# A helical minibinder against a Patescibacteria nucleotidyl transferase domain

The binder covers a target surface where a helix displays hydrophobic side chains next to a run of acidic ones, with a strand and some short helical segments alongside. The target is a polymerase nucleotidyl transferase domain-containing protein from the Patescibacteria group, and the binder has 74 residues in three helices.

Target sequence: MDLQTIKQQALPVLKKHRVSRAAVFGSAVQGEMTAESDVDFLVELPNDVHGFDYIALKLDLEDELKKSLGRDVDVVEYKLIKPSLKSYILPTQMPIY

Starting binder: DFFDYIKYLLQDIRFGKKFTKKEAKDITKELDKKFRYYIKKLKKEGKVTEEEEKYYESIVDRVKKKIEEKAENQ

Here is the predicted structure of the unmutated complex.
């Protein structure tokens, strides 16, 4: 699965869940993707959703992305990136929007 | 707090943290304990309906399932 297909299939799901900023990172951007590779997304979730509704939103987003792409996904929030990983993740991201 | 615990837990799963089956069992037991304390507090304060409690419990069950799935894939 190539990067343009990932963007095309992910975009309607991301928009449905009101994601304000999104990118792909990891093996999909670095050309190291295999048939069993997860797709790694960076997202900014809506800031007006809290508590259990926020957890449900994240879980629903992951489930719908998995269904759309036909493979496991990882959804990482920009604000929760561990400091030790920022220097790796942020420069290697490829924006969807 | 309880939501921060869940947020970081889900994030750890994403960055390839490996769970043994024992670790997954211990984590899900701790998650249940934290949830029961949280929901008991809301019930004592009259801040949750029976329908809302079932909704919250279903979300916690979904988190537990993701933890268990990570352990099974190792």
């Amino acid at each position: 699965m190539d990067l343009q297909t990932i963007k095309q299939q992910a975009l309607p799901v991301l928009k449905k869940h009101r994601v304000s900023r999104a990118a792909v990172f990891g093996s999909a951007v670095q050309g190291e993707m295999t048939a069993e590779s997860d797709v790694d997304f960076l997202v900014e979730l809506p800031n007006d959703v809290h508590g259990f509704d926020y957890i449900a939103l994240k879980l629903d987003l992951e489930d719908e992305l998995k269904k759309s792409l036909g493979r496991d996904v990882d959804v990482v929030e920009y604000k929760l990136i561990k400091p030790s990983l920022k220097s790796y993740i942020l420069p290697t991201q490829m924006p969807i929007y | 707090d309880f939501f921060d615990y869940i947020k970081y837990l889900l994030q750890d799963i994403r960055f390839g943290k490996k769970f043994t089956k024992k670790e997954a069992k211990d984590i899900t037991k701790e998650l249940d304990k934290k949830f029961r304390y949280y929901i008991k507090k809301l019930k004592k304060e009259g801040k949750v309906t029976e329908e809302e409690e079932k909704y919250y419990e279903s979300i916690v069950d979904r988190v537990k399932k993701k933890i268990e799935e990570k352990a099974e894939n190792q």

All structures and binding effects here are predictions, not measurements, and may be mistaken. Each design is made from the incumbent, the best binder so far. Target residues are labelled as such; all others belong to the binder.

## The target helix and the strand beside it

The first design changes Ile59 to Thr and Arg62 to Met, both in helix 3. Ile59 rests on target Phe52, Ile55 and Ala56, while Arg62 lies against target Leu59 and forms salt bridges with target Asp60 and Asp63. The result is a poorer predicted binder. Both replacements keep their packing partners, but the salt bridges vanish. Lost charge pairing, a polar threonine on a hydrophobic patch, or both could be responsible.

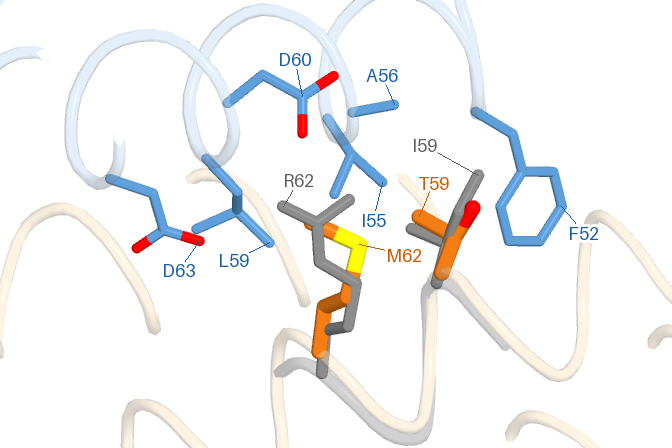
Ile59 to Thr and Arg62 to Met near target Phe52, Asp60 and Asp63, with old side chains gray, new ones orange and target residues blue. Only one of the repeated predictions is pictured each time, with dashes for its possible hydrogen bonds; the description keeps to bonds found in a majority of the models.

Again from the start, Arg14 goes to Ser and Lys17 to Gly. Arg14, in helix 1, touches target Asp74 and pairs with target Glu62; Lys17 is a loop residue with no lasting contact. This design is predicted to bind better and becomes the incumbent. Ser14 hydrogen-bonds to target Glu62 and the backbone of target Val75. Lys70 gains a salt bridge to target Asp74, while Asp12 loses one to target Lys82. A small polar residue may fit more closely against the strand, though Gly17 could contribute through the loop.

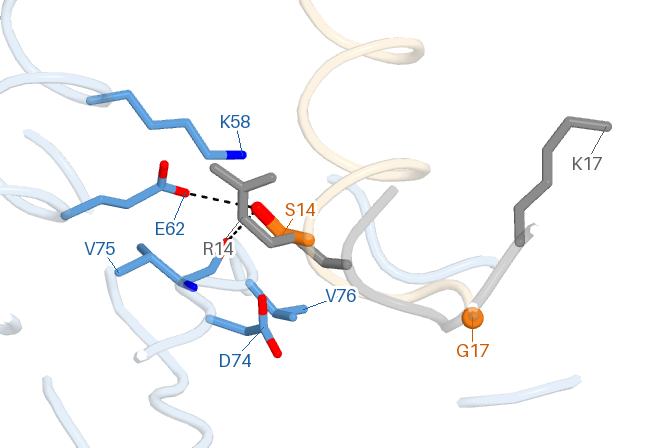
Arg14 to Ser and Lys17 to Gly, with target Glu62, Asp74 and Val75.

## Around target Phe52 and Ile55

Phe3 to Tyr adds a hydroxyl to a helix 1 ring that sits on target Gly51, Phe52 and Ile55. Predicted binding is about the same, so Phe stays. Tyr3 touches only target Gly51, and Phe15 loses contact with target Phe25. The contacts don't explain why these losses cost so little.

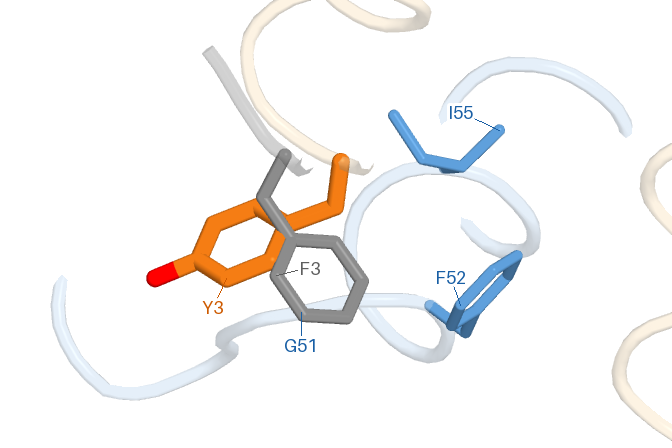
Phe3 to Tyr beside target Gly51, Phe52 and Ile55.

Further along helix 1, Ile6 to Asn and Leu10 to Ser replace side chains lying against target Ile55 and Lys58, respectively. The pair is predicted to bind far worse. The binder shifts: Asn6 hydrogen-bonds to target Tyr54 and Lys58, Ser10 has no steady partner, and Phe3, Lys7 and Tyr8 each lose packing. Despite some new contacts elsewhere, this face probably needs hydrophobic residues to seat the helix.

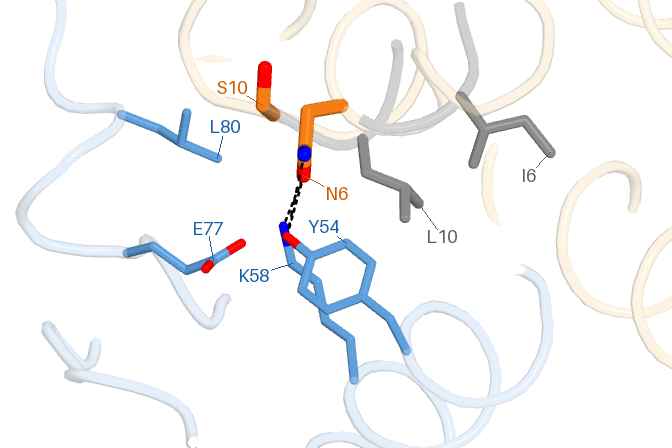
Ile6 to Asn and Leu10 to Ser near target Tyr54, Lys58 and Leu80, with the old binder overlaid on the new pose.

The next design combines Phe3 to Ile with Lys66 to Leu. Phe3 covers target Gly51, Phe52 and Ile55, and Lys66 in helix 3 crosses target Leu59 to pair with target Glu62 and Asp63. Predicted binding hardly moves, and the incumbent stands. Ile3 keeps target Gly51 and Phe52, while Leu66 loses the salt bridges and only grazes the surface. Leu10 picks up target Leu59, and Val60 reaches target Phe52. A gain and a loss may be cancelling.

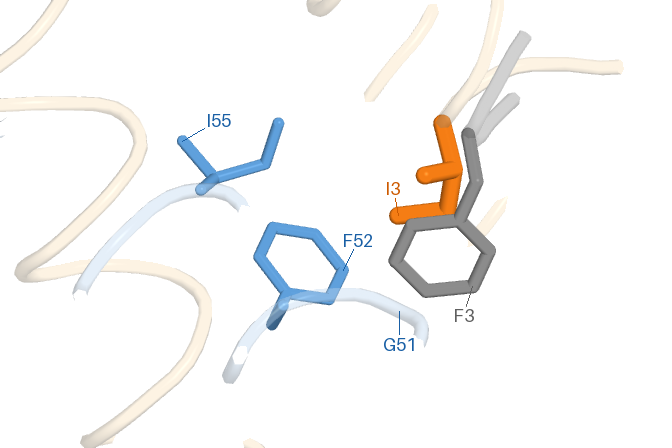
Phe3 to Ile with target Gly51, Phe52 and Ile55.

Phe3 to Ile is then made alone, taking the same ring off the same patch. This gives a better predicted binder, which is carried forward. The new Leu10 and Val60 contacts reappear, suggesting that a smaller side chain lets its neighbours settle onto the target helix. Only position 66 differs from the previous design, so replacing Lys66 evidently offset the gain, probably through its lost charge.

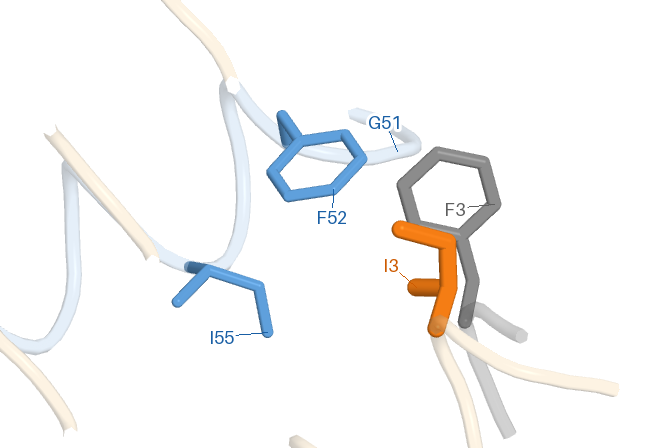
The Phe3 to Ile mutation next to target Gly51, Phe52 and Ile55.

Ile3 to His comes with Ile59 to Leu. Ile3 touches target Gly51 and Phe52, and Ile59 touches target Phe52, Ile55 and Ala56. The design is predicted to bind worse. His3 loses target Phe52, Leu59 loses target Ile55, and the hydrogen bond from Tyr55 to target Asp53 disappears. Either histidine's polarity or leucine's different branching could spoil the fit.

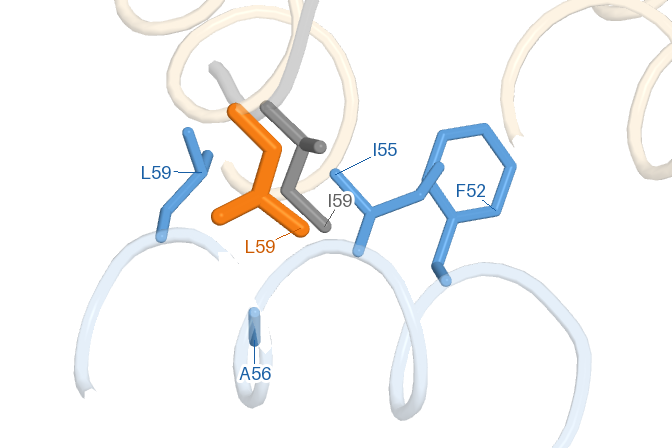
Ile59 to Leu among target Phe52, Ile55, Ala56 and Leu59.

## Target Val76 and the hydrophobic helix face

Gln11 to Lys is paired with Val63 to Phe. Gln11, in helix 1, lies on target Val76 and Leu80 and hydrogen-bonds to the backbone of target Glu77. Val63, in helix 3, just brushes target Ile55 and Leu59. Together they make a poorer predicted binder. Lys11 retains only target Leu80, and Phe63 settles on target Leu59 as Leu10 loses it. The missing hydrogen bond and crowding by the ring are both plausible causes.

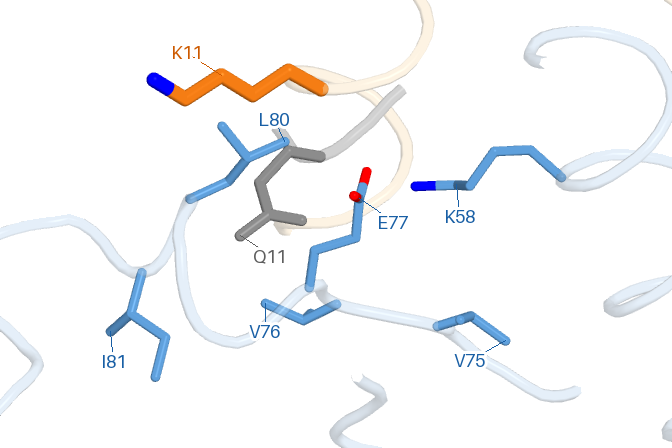
Gln11 to Lys beside target Val76, Glu77 and Leu80.

In helix 1, Ile6 to Leu alters a contact with target Ile55, and Phe15 to Leu removes a ring touching target Phe25, Val76, Leu85 and Ile89. The combination is predicted to bind better, and both mutations are kept. Leu6 spans target Phe52 and Ile55, whereas Leu15 holds only target Val76. Phe35 and Val60 lose contact with target Phe52. Leucine may fit better at position 6, but neither mutation is tested alone, and the contacts don't fully explain the gain.

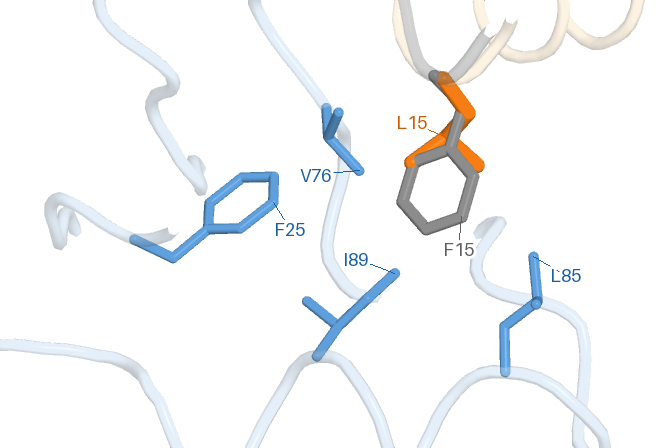
Phe15 to Leu with target Phe25, Val76, Leu85 and Ile89.

Val63 to Ile slightly enlarges the residue skimming target Ile55 and Leu59. Predicted binding is essentially unchanged, and Val stays. Ile63 makes the same glancing contacts, so the extra carbon apparently buries little.

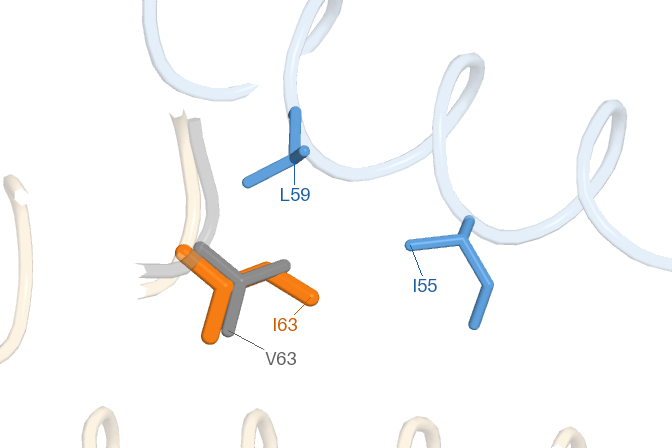
Val63 to Ile facing target Ile55 and Leu59.

Val63 to Ile returns alongside Tyr56 to Gln, which replaces a helix 3 ring resting on target Phe52. This is neither a better nor a poorer predicted binder. Ile63 remains marginal, and Gln56 still meets target Phe52, suggesting that this contact doesn't require an aromatic.

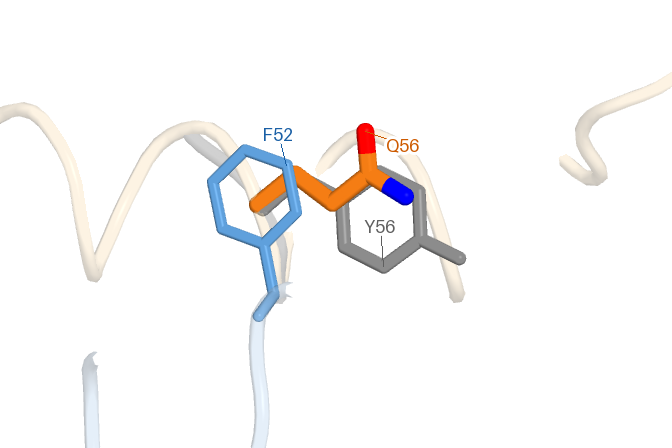
Tyr56 to Gln next to target Phe52.

Another design joins Val63 to Ile with Ile27 to Lys, at a helix 2 position with no lasting target contact. The prediction again comes out level, leaving the incumbent in place. Lys27 finds no partner and Ile63 still only skims the target, which probably explains the tie.

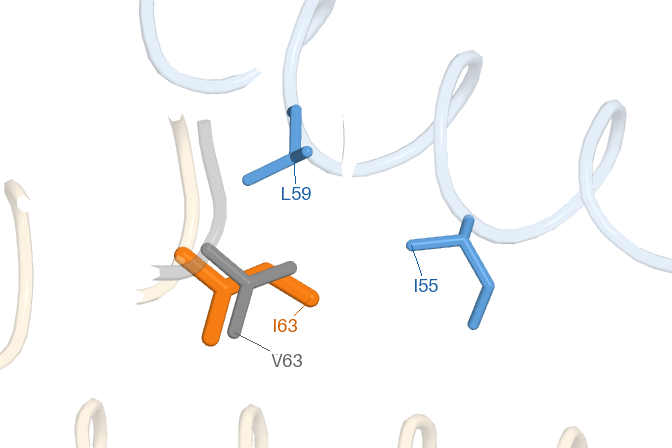
Val63 to Ile near target Ile55 and Leu59.

## Along binder helix 1

Phe2 to Met changes a ring lying on target Phe52, and Ser14 to Arg replaces the serine bonded to target Glu62 and Val75. This is a far poorer predicted binder. Met2 scarcely reaches target Phe52. Arg14 regains its salt bridge to target Glu62 but lacks the backbone hydrogen bond. That fits the earlier hint that serine suits this site, although losing the Phe2 ring may matter as much.

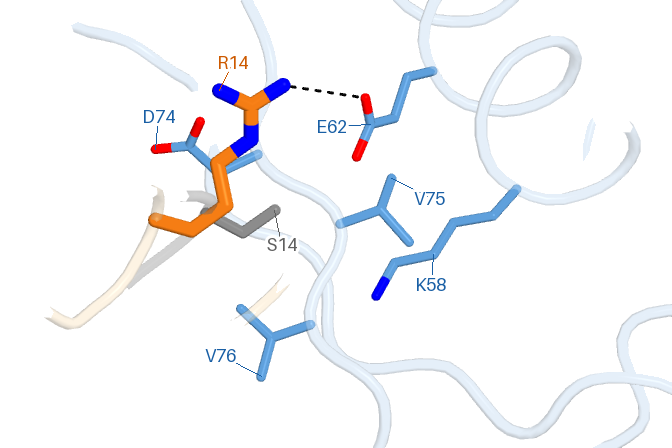
Ser14 to Arg with target Glu62, Asp74 and Val75.

Gln11 to Met and Arg62 to His replace the residues that bond to the backbone of target Glu77 and pair with target Asp60 and Asp63, respectively. The design is predicted to bind worse. Met11 touches target Leu80 and Lys82 without that hydrogen bond, and His62 trades the salt bridges for a hydrogen bond to target Asp63. Both positions have now lost polar interactions in separate setbacks, which suggests, without proving, that each matters.

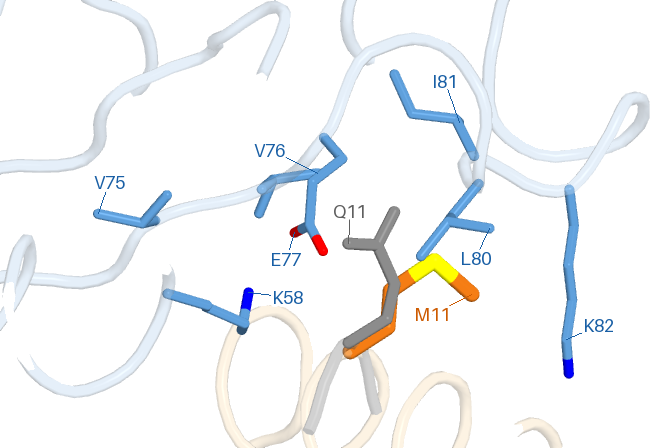
Gln11 to Met near target Glu77, Leu80 and Lys82.

Lys7 to Phe replaces a lysine that leans on target Tyr54 and sits near the like charge of target Lys79. This single mutation is predicted to bind far worse. The ring contacts target Tyr54, Ile55, Glu77 and Leu80, but Leu6 loses target Ile55 and Gln11 loses target Val76. Its bulk probably displaces useful neighbours, outweighing any relief from charge repulsion.

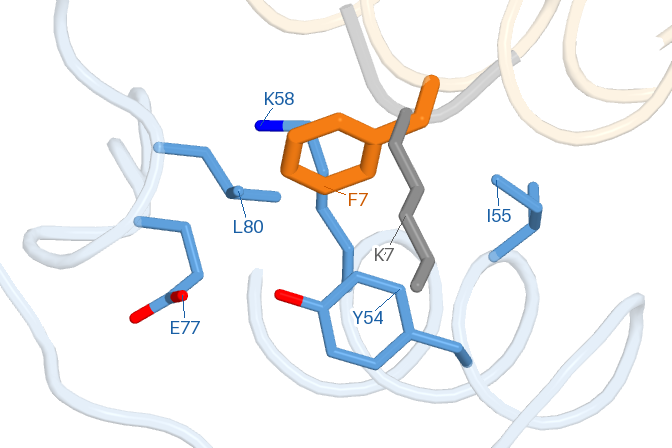
Lys7 to Phe among target Tyr54, Ile55, Glu77 and Leu80.

Ile3 to Val trims the side chain on target Gly51 and Phe52. It is predicted to bind about equally well, and Ile stays. Val3 keeps both contacts and adds target Ile55, so either compact, branched hydrophobe seems to serve.

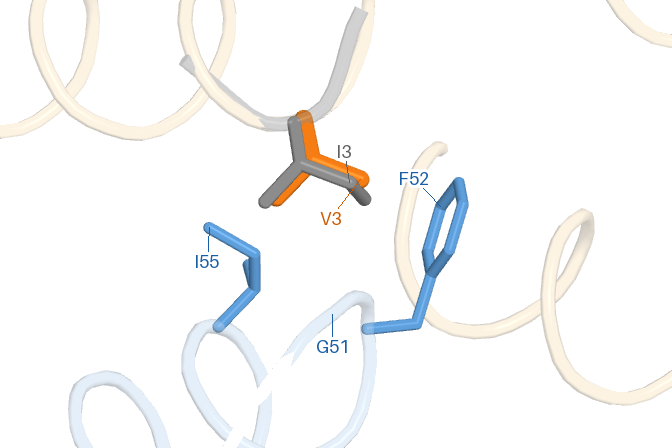
Ile3 to Val beside target Gly51, Phe52 and Ile55.

## Beyond the interface rim

Lys29 to Ser in helix 2 and Glu50 to Pro in helix 3 alter residues with no steady hold on the target. Predicted binding shows no real change, and neither is kept. The replacements don't engage the target either, which likely explains the result.

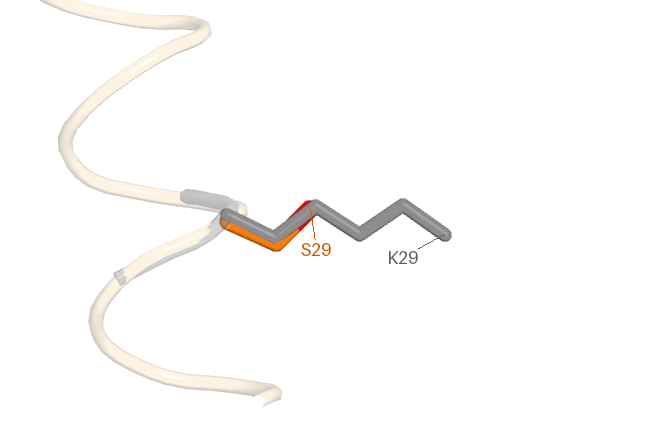
Lys29 to Ser, with no target residue close enough to draw.

Phe19 to Ile in a loop and Asp61 to Asn in helix 3 also involve positions without lasting contacts. The design is a comparable predicted binder, so the incumbent remains. Neither new residue finds a target partner, and the binder appears to tolerate both.

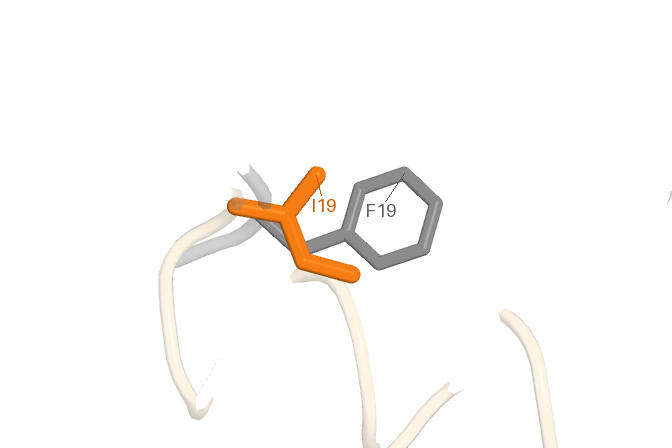
Phe19 to Ile, with no target residue within drawing range.

## Facing target Glu62 and Leu59

Ser14 to Tyr and Val63 to Trp enlarge the serine bonded to target Glu62 and Val75 and the valine brushing target Ile55 and Leu59. The pair is predicted to bind worse. Tyr14 spreads over the strand and still bonds to target Glu62, but loses the backbone hydrogen bond. Trp63 reaches target Ile55, while Leu6 loses target Phe52 and Leu10 loses target Lys58 and Leu59. The large rings may gain contacts at their neighbours' expense.

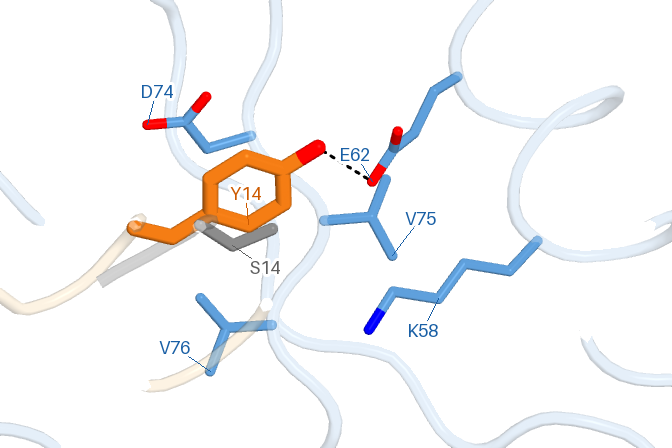
Ser14 to Tyr with target Glu62, Asp74, Val75 and Val76.

## The whole interface

The best design carries Phe3 to Ile, Ile6 to Leu, Arg14 to Ser, Phe15 to Leu and Lys17 to Gly. It is predicted to bind far better than the start, with a confidently modelled interface.

Final binder: DFIDYLKYLLQDISLGGKFTKKEAKDITKELDKKFRYYIKKLKKEGKVTEEEEKYYESIVDRVKKKIEEKAENQ

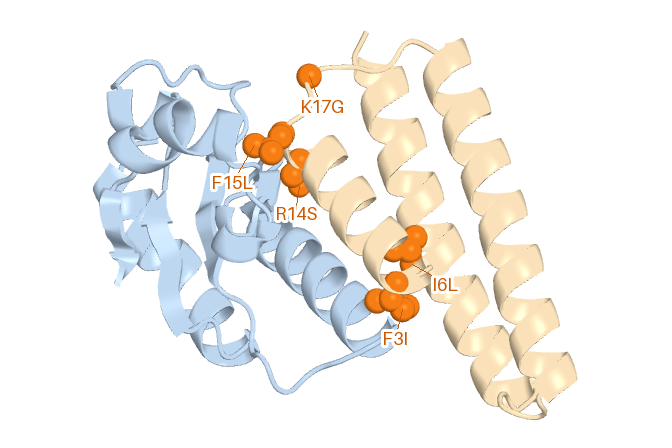
The final complex, with the target pale blue, the binder pale orange and side chains that differ from the start as orange spheres.

The predictions favor hydrophobic cover over target Phe52, Ile55 and Leu59, supplied by Phe2, Ile or Val at position 3, Leu6, Leu10 and Ile59. Leucine appears sufficient at position 15, against target Val76. Along the strand, they favor side chains that hydrogen-bond to the target backbone, namely Gln11 and a small Ser14. The acidic stretch suits positive charges on helix 3: Arg62 for target Asp60 and Asp63, Lys66 for target Glu62, and Lys70 for target Asp74. Many of these preferences rest on paired mutations, and Lys70 on its modelled contact alone.

The predictions argue against making positions 6 and 10 polar together, removing the helix 3 salt bridges, and placing Phe at position 7. Bulky residues at positions 14 and 63 are also suspect. On this surface, extra contacts from a large side chain seem to be worth less than keeping the neighbouring residues seated.